Nanobody design against a Thalassospira TNase-like protein

The target is a TNase-like domain-containing protein from Thalassospira.

Target sequence: MALVVIAGGLAIAPVFETDLHKGPAAVIDADTLQINDTRYRLYGVDAVEANQMCRKPDGTPWPCGQQAIVALSSLLRGREVACEAWQGDLRDTYDRLIAICHAGADNLAEWLVKNGWAVADPDANRLYNYTAVERTAKFLGKGIWSGGFEQPQDWRTLQTGKE

Starting nanobody sequence: QVQLQESGGGSVQPGGSLTLSCAASGYINKYSAMGWFRQAPGKENEGVAAIDVPEGPTTYADSVKGRFTISRDNAKDTVYLRMNSLKPEDTAIYYCASRDFDERTNEYKTYWGQGTQVTVSS

Co-folded model of the target and the binder:
Amino acid sequence: MALVVIAGGLAIAPVFETDLHKGPAAVIDADTLQINDTRYRLYGVDAVEANQMCRKPDGTPWPCGQQAIVALSSLLRGREVACEAWQGDLRDTYDRLIAICHAGADNLAEWLVKNGWAVADPDANRLYNYTAVERTAKFLGKGIWSGGFEQPQDWRTLQTGKE
Amino acid sequence: QVQLQESGGGSVQPGGSLTLSCAASGYINKYSAMGWFRQAPGKENEGVAAIDVPEGPTTYADSVKGRFTISRDNAKDTVYLRMNSLKPEDTAIYYCASRDFDERTNEYKTYWGQGTQVTVSS
Repeated sequence: MALVVIAGGLAIAPVFETDLHKGPAAVIDADTLQINDTRYRLYGVDAVEANQMCRKPDGTPWPCGQQAIVALSSLLRGREVACEAWQGDLRDTYDRLIAICHAGADNLAEWLVKNGWAVADPDANRLYNYTAVERTAKFLGKGIWSGGFEQPQDWRTLQTGKE
Repeated sequence: QVQLQESGGGSVQPGGSLTLSCAASGYINKYSAMGWFRQAPGKENEGVAAIDVPEGPTTYADSVKGRFTISRDNAKDTVYLRMNSLKPEDTAIYYCASRDFDERTNEYKTYWGQGTQVTVSS
């Protein structure tokens, strides 16, 4: 079905063509989940890379990528994750389905940003634009905002250029 | 130039509630983040709660999530922190803060209140 009509008539949400995938999720890296045989990339964010190191306020390194994986895995332990494809079956170059994923009331991309594990994509769709959430996380010094870090995209570029 | 004045601090027994208020005077950018920090004796200053715009997203320290609620009323230039289920470890001086982008210097500046004491003891 290409259309979903929201009951109530007074508030028409944008209708997306969706594939609802749900079940226990494995955290591959902070913005990549696996449910059954499908990998999902969380829309609207760029999370720290699995091998990424951040800096504490005193400049000493800490493994922020692994800690983000642990934190998200802890959130999801024993919980069902439900993903909805963003714009149908759009997949990235790594064959991940671009998706909006939830565990109960927790929007996982939002949760990552709120806890300082991801930066928001400022150009994301307004329904899934987490820049205001990012500002609150930065204000409080959550996660990666407690010290210094390279943007995840820059970290990826540095690692690729040094291969 | 911006002045922040906290109120509502005091002493309460464990399990009690308090609501802190932070009134702002002077120029306030309505799109600035505002929030609360606290400093307990012998501890570092820690962020407690932040809010971006009225009815906008909120973020909390893990230690207070589910117990504290931040809200903001731009018509009154006031930020509130409702604190429920208070514990002795919540004892601290609570500071209101506002962080705003200064276009002249192209950087964020932080404005601090003078603090209000919250004491939770049996």

The site on the target is mostly helical. It includes the nonpolar Ala132, Val133, Phe139 and Leu140, the small polar Thr136, and the positively charged Lys114, Arg135 and Lys138, with Asn129 and Lys142 in loops. The starting binder meets it with its three CDR loops and part of its framework. All structures and binding effects described here are computed, and none has been measured in a laboratory. Each trial mutates the parent sequence, meaning the best design up to that point.

Trial 1. Judged against the parent sequence, A50M confers greatly diminished predicted binding. Binder Ala50, in CDR2, sits against target Thr136, Phe139 and Leu140. With methionine there, the binder cannot be placed reliably on the target. Methionine suits nonpolar neighbors, so the likely problem is its length in a space that a methyl group already fills.

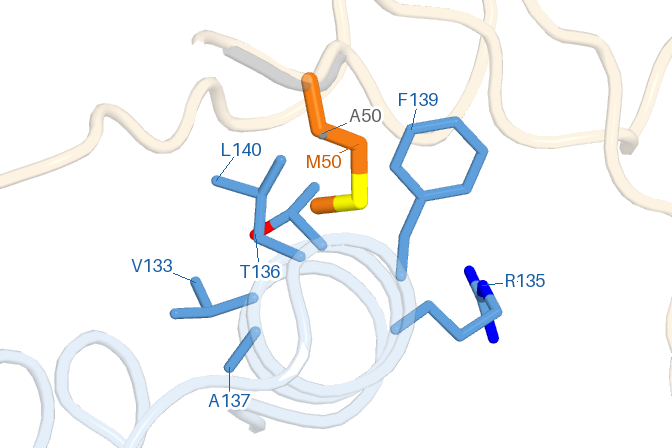
A50M beside target Val133, Arg135, Thr136, Ala137, Phe139 and Leu140, with the old side chain gray, the new one orange and target residues blue. These views use one predicted model apiece and draw its polar contacts as dashes; some don't hold up in repeat predictions, and the text doesn't count them.

Trial 2. The T58Y variant's modelled hold on the target is far looser than that of the parent sequence. Binder Thr58, in CDR2, hydrogen bonds to target Lys114 through its backbone, and the variant has no dependable binding pose. Tyrosine could in principle make the same backbone bond, so the contacts do not explain the loss.

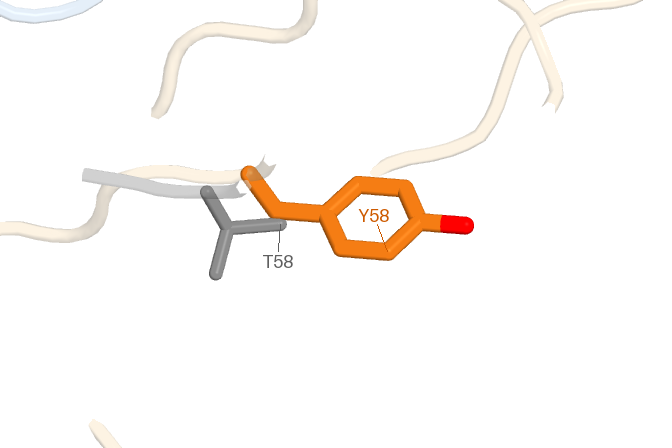
T58Y, with no target residue near enough to be drawn.

Trial 3. P57E and T59Y modify the binder's CDR2, and its predicted affinity falls. Pro57 rests on target Ala132 and Val133, while Thr59 lies among target Lys114, Thr136, Leu140 and Lys142 and hydrogen bonds to Thr136. The variant's placement is uncertain. Either a charge on a nonpolar patch or a large ring replacing a compact hydrogen-bonding group could be responsible.

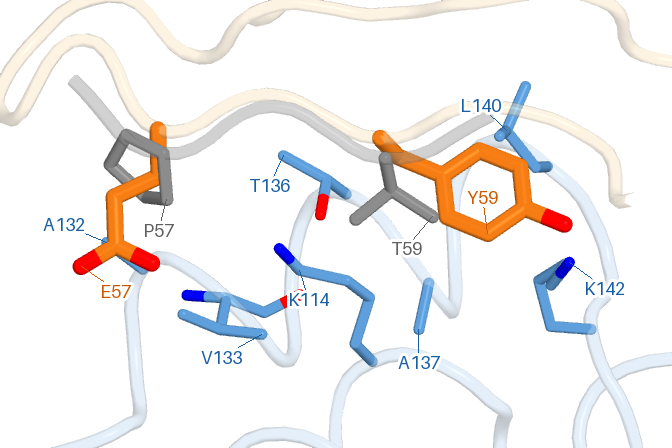
T59Y and P57E with target Lys114, Ala132, Val133, Thr136, Ala137, Leu140 and Lys142.

Trial 4. Together, I51V, D52R and T58N confer much weaker computed binding than the parent sequence has. In the binder's CDR2, Ile51 only grazes target Thr136, Asp52 touches target Ala132 and forms a salt bridge with Arg135, and Thr58 makes its backbone bond to target Lys114. No clear pose emerges for the variant. Repulsion between the new arginine and target Arg135 is plausible, although the mutations are not separated here.

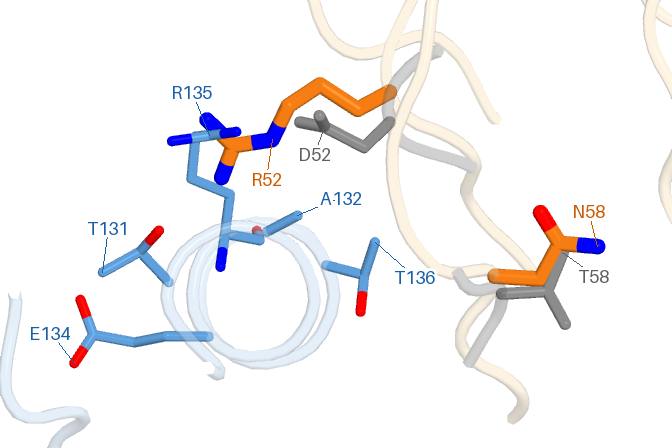
D52R and T58N with target Thr131, Ala132, Glu134, Arg135 and Thr136.

Trial 5. Compared with the parent sequence, the D52E variant is predicted to hold the target far more loosely. Glutamate keeps the charge that pairs binder Asp52 with target Arg135, yet the complex is no longer well defined. The side chain grows by just one methylene, which suggests that room is scarce next to target Ala132.

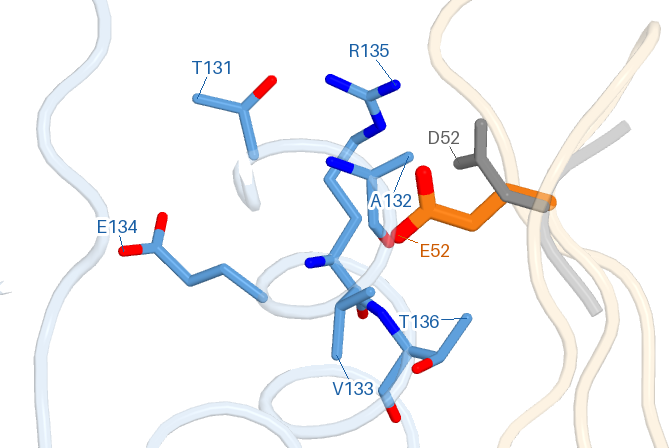
D52E with target Thr131, Ala132, Val133, Glu134, Arg135 and Thr136.

Trial 6. The binder is modified through G35S, and its expected affinity drops sharply. Gly35, in CDR1, is in marginal contact with target Phe139, and the serine variant finds no convincing pose. Glycine has no side chain, so it may leave clearance for the target's ring where a polar hydroxyl fits poorly.

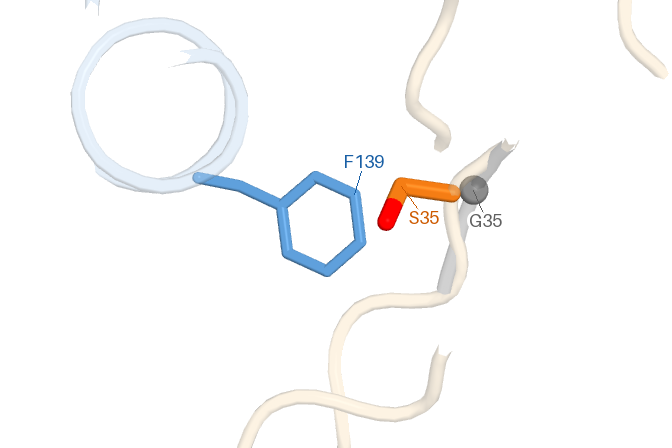
G35S with target Phe139.

Trial 7. Judged against the parent sequence, D52S confers greatly improved predicted binding. Binder Ser52 still touches target Ala132, adds a hydrogen bond to its backbone, and replaces the salt bridge to target Arg135 with a hydrogen bond. Binder Glu55 now takes up that salt bridge and also lies against Ala132. A small polar residue seems to fit where aspartate, glutamate and arginine are more crowded, while a neighbor supplies the charge. D52S is carried forward.

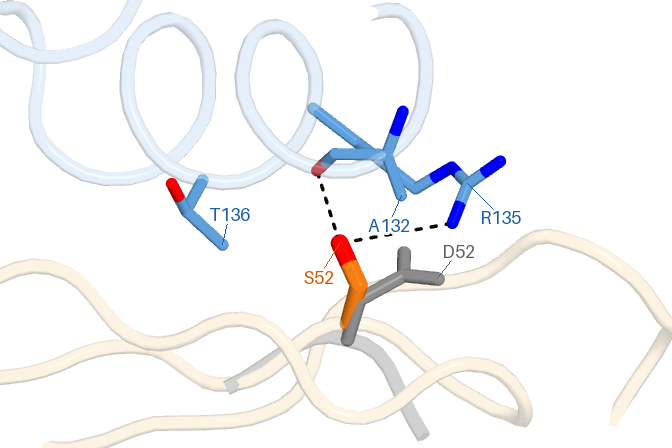
D52S with target Ala132, Arg135 and Thr136.

Trial 8. With A33I, I51V and T59R, the modelled hold on the target is much looser than for the new parent sequence. Binder Ala33 contacts target Arg135 and Phe139, binder Ile51 skims target Thr136, and binder Thr59 hydrogen bonds to Thr136 while touching target Lys114 and Leu140. The variant cannot be positioned with confidence. Arginine removes the threonine hydroxyl and brings positive charge near the target's lysines, but the bulk of isoleucine may also matter.

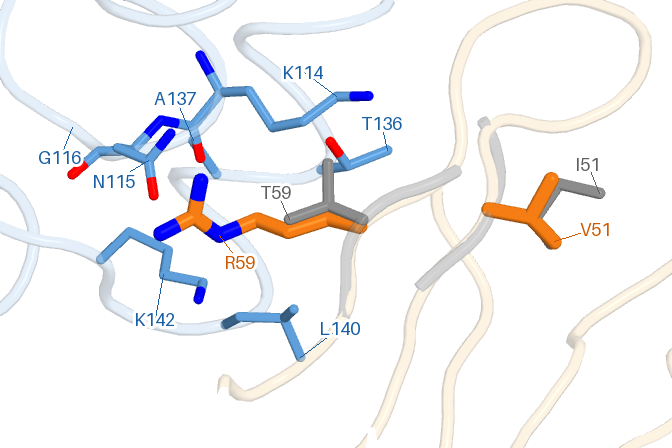
T59R and I51V with target Lys114, Asn115, Gly116, Thr136, Ala137, Leu140 and Lys142.

Trial 9. G35I alters the binder's CDR1, and predicted affinity falls steeply. The faint contact between Gly35 and target Phe139 gives way to an unresolved pose. Since nonpolar isoleucine fares badly, as polar serine does, size is a likelier common cause than polarity.

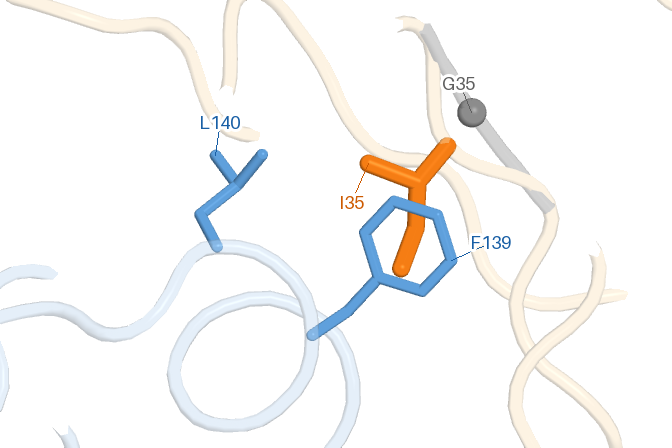
G35I with target Phe139 and Leu140.

Trial 10. Relative to the parent sequence, E55D with R99T confers greatly diminished computed binding. Binder Glu55 touches target Ala132 and pairs with Arg135, whereas Asp55 keeps no consistent contact. In CDR3, Arg99 lies on target Phe139, while Thr99 meets target Leu140 and Lys142 instead, and the binder sits differently. Both mutations shorten a side chain, so lost reach at either position could account for the shift.

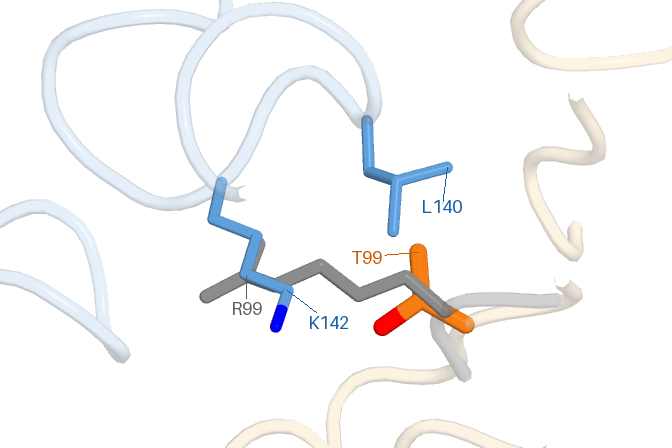
R99T with target Leu140 and Lys142, the earlier binder superimposed on the variant's pose.

Trial 11. The Y31A variant's predicted hold is neither appreciably firmer nor looser than that of the parent sequence. Binder Tyr31, in CDR1, leans on target Arg135, and alanine makes no lasting contact. Binder Ala33 also leaves Arg135, and binder Ser52 loses its bond to the target Ala132 backbone. The backbone of binder Val53 gains a hydrogen bond to Arg135, which may compensate. The mutation is not kept.

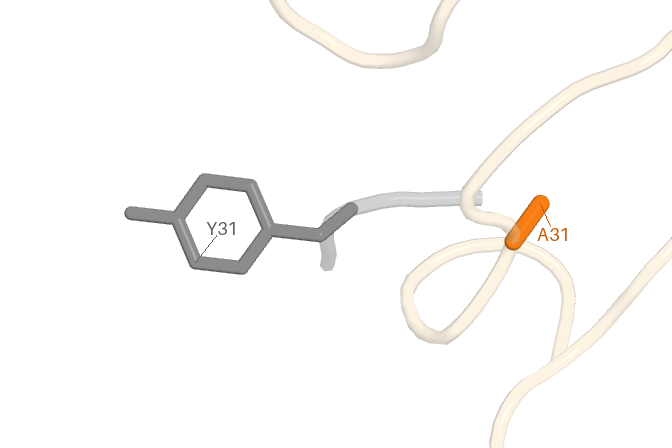
Y31A, the earlier binder superimposed on the variant's pose, with no target residue near enough to be drawn.

Trial 12. The binder receives G35A and P57H, and its computed affinity holds about steady. Ala35 makes fuller contact with target Phe139, and His57 covers target Ala132 and Val133 as proline does. Binder Val53 gains a backbone bond to target Arg135, while binder Thr59 and Thr110 reach target Lys142 and Phe139, respectively. In exchange, binder Ala50 loses Phe139 and binder Ser52 loses its bond to the Ala132 backbone. A methyl group thus appears tolerable at position 35, at least in this pairing. The parent sequence stays as it is.

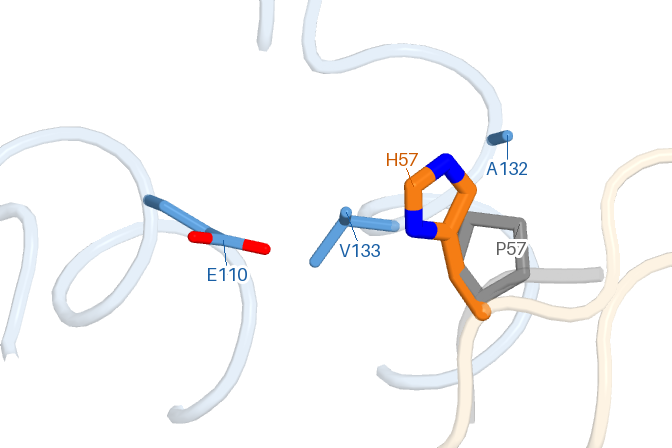
P57H with target Glu110, Ala132 and Val133.

Trial 13. Against the parent sequence, V53F, A97Y and S98I confer far weaker predicted binding. Binder Val53 brushes target Arg135, Ala97 in CDR3 sits against target Phe139, and binder Ser98 has no regular partner on the target. All three grow larger, and no reliable pose results. Tyrosine crowding Phe139 is a reasonable suspect, though this trial does not isolate it.

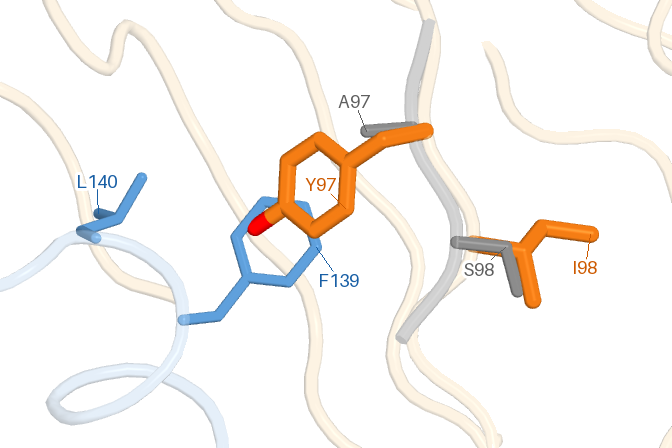
A97Y and S98I with target Phe139 and Leu140.

Trial 14. The G35Y variant's expected hold on the target is far looser than that of the parent sequence. Binder Gly35 scarcely meets target Phe139, and although tyrosine might stack on that ring, the variant has no settled placement. Alongside the serine, isoleucine and alanine results, this suggests room for a methyl group at most.

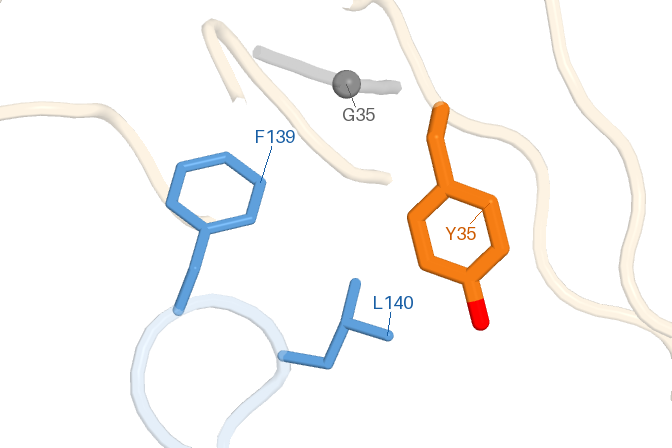
G35Y with target Phe139 and Leu140.

Trial 15. A33G, A50E and S52R are introduced together, and modelled affinity falls a long way. Binder Ala33 touches target Arg135 and Phe139, binder Ala50 fits against target Thr136, Phe139 and Leu140, and binder Ser52 hydrogen bonds to target Ala132 and Arg135. The variant yields no trustworthy complex. Each mutation could contribute: glycine removes packing, glutamate puts charge among largely nonpolar neighbors, and arginine faces another arginine.

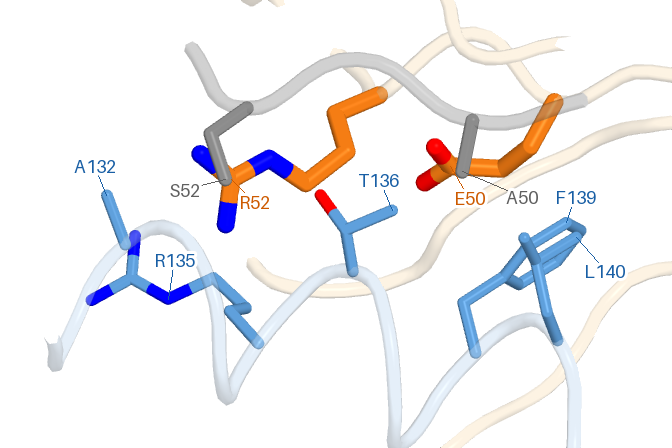
A50E and S52R with target Ala132, Arg135, Thr136, Phe139 and Leu140.

Trial 16. Judged against the parent sequence, S32A with P57V confers improved predicted binding. In CDR1, Ser32 hardly reaches target Arg135, whereas Ala32 hydrogen bonds to it through the backbone. Binder Val57 keeps proline's contacts with target Ala132 and Val133 and adds Asn129. The backbone of binder Val53 also bonds to Arg135, while binder Ser52 loses its bond to the Ala132 backbone. The gain may reflect wider packing or a small adjustment of the loops. Both mutations are carried forward.

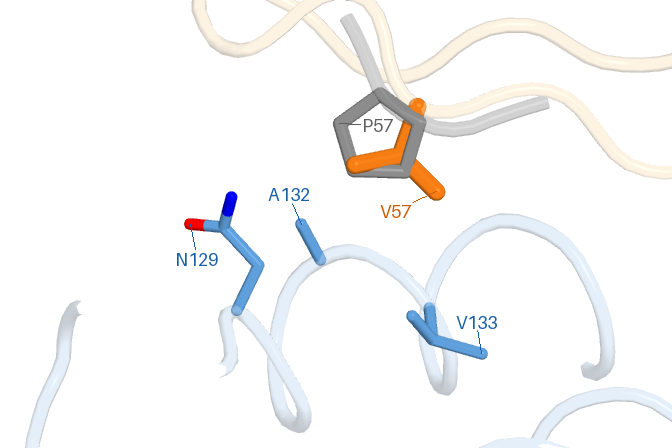
P57V with target Asn129, Ala132 and Val133.

Trial 17. With A33V, P54E and Y108P, the computed hold on the target is firmer than that of the parent sequence. Binder Val33 retains alanine's contacts with target Arg135 and Phe139 and extends to Thr136. Binder position 54 has no persistent contact before or after. In CDR3, Pro108 gives up tyrosine's hydrogen bond to target Lys138, but binder Arg99 now bonds to the Lys138 backbone and binder Phe101 settles against Arg135 and Lys138. Binder Ser52 stops touching target Ala132, and binder Val53 loses its bond to Arg135. Fuller packing at position 33 and a rearranged CDR3 could each contribute. All three mutations are carried forward.

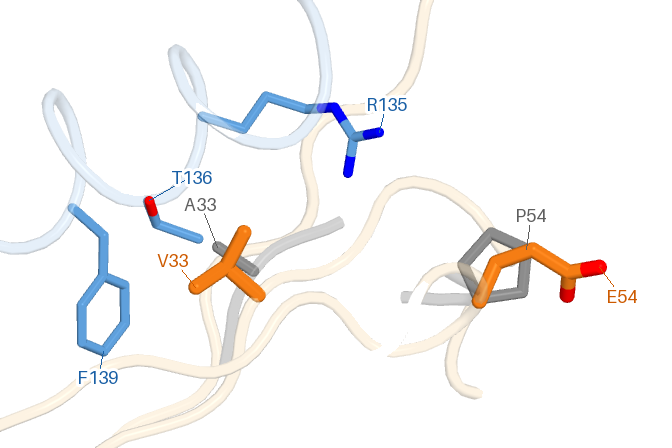
A33V and P54E with target Arg135, Thr136 and Phe139.

Trial 18. The binder is modified through F101Y, and its predicted affinity is essentially unchanged. Phe101, in CDR3, lies against target Arg135 and Lys138, while Tyr101 only glances off Lys138. Binder Tyr31 loses its packing against Arg135, and binder Arg99 its bond to the Lys138 backbone. These losses do not explain the even outcome. The mutation is not kept.

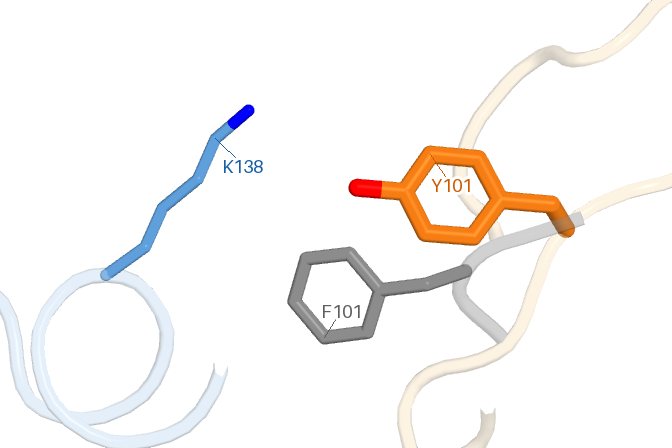
F101Y with target Lys138, the earlier binder superimposed on the variant's pose.

The best design overall comes from trial 17 and carries S32A, A33V, D52S, P54E, P57V and Y108P. It is predicted to bind far better than the starting nanobody, and its interface is modelled with confidence.

Final sequence: QVQLQESGGGSVQPGGSLTLSCAASGYINKYAVMGWFRQAPGKENEGVAAISVEEGVTTYADSVKGRFTISRDNAKDTVYLRMNSLKPEDTAIYYCASRDFDERTNEPKTYWGQGTQVTVSS

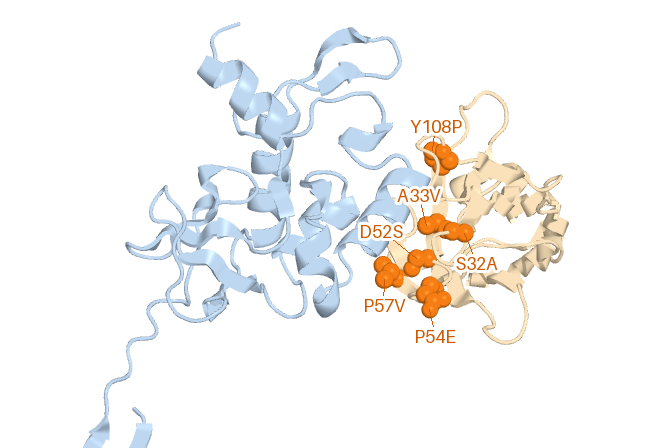
The whole final complex, with the target pale blue, the binder pale orange and the side chains that differ from the start as orange spheres.

The predictions favor a binder that surrounds target Phe139 without crowding it. Binder Val33, Phe37, Ala50, Ala97 and Arg99 supply that surface. Position 35 is best kept to glycine or alanine, and the alanines at 50 and probably 97 should stay small, while position 33 accommodates valine.

Around target Ala132 and Arg135, the clearest computed gain comes from a small serine at binder position 52. Its own contacts fade in later designs, so its value may lie in making room for binder Glu55, whose long acidic side chain pairs with Arg135. Binder Val57 gives nonpolar cover to target Ala132 and Val133. Binder Tyr31 and Phe101 also touch Arg135, though each tolerates the substitution tried.

The rest of the modelled interface persists from the start. Binder Thr59 hydrogen bonds to target Thr136, the backbones of binder Thr58 and Tyr60 bond to target Lys114 and Lys142, respectively, and binder Asp62 forms a salt bridge with Lys142.

Single mutations argue against anything larger than alanine at binder position 35, methionine at 50, glutamate at 52 and tyrosine at 58. With less certainty, because the evidence comes from combined mutations, the predictions also disfavor arginine at 52, bulky residues at 59 or 97, and shortening positions 55 and 99 together.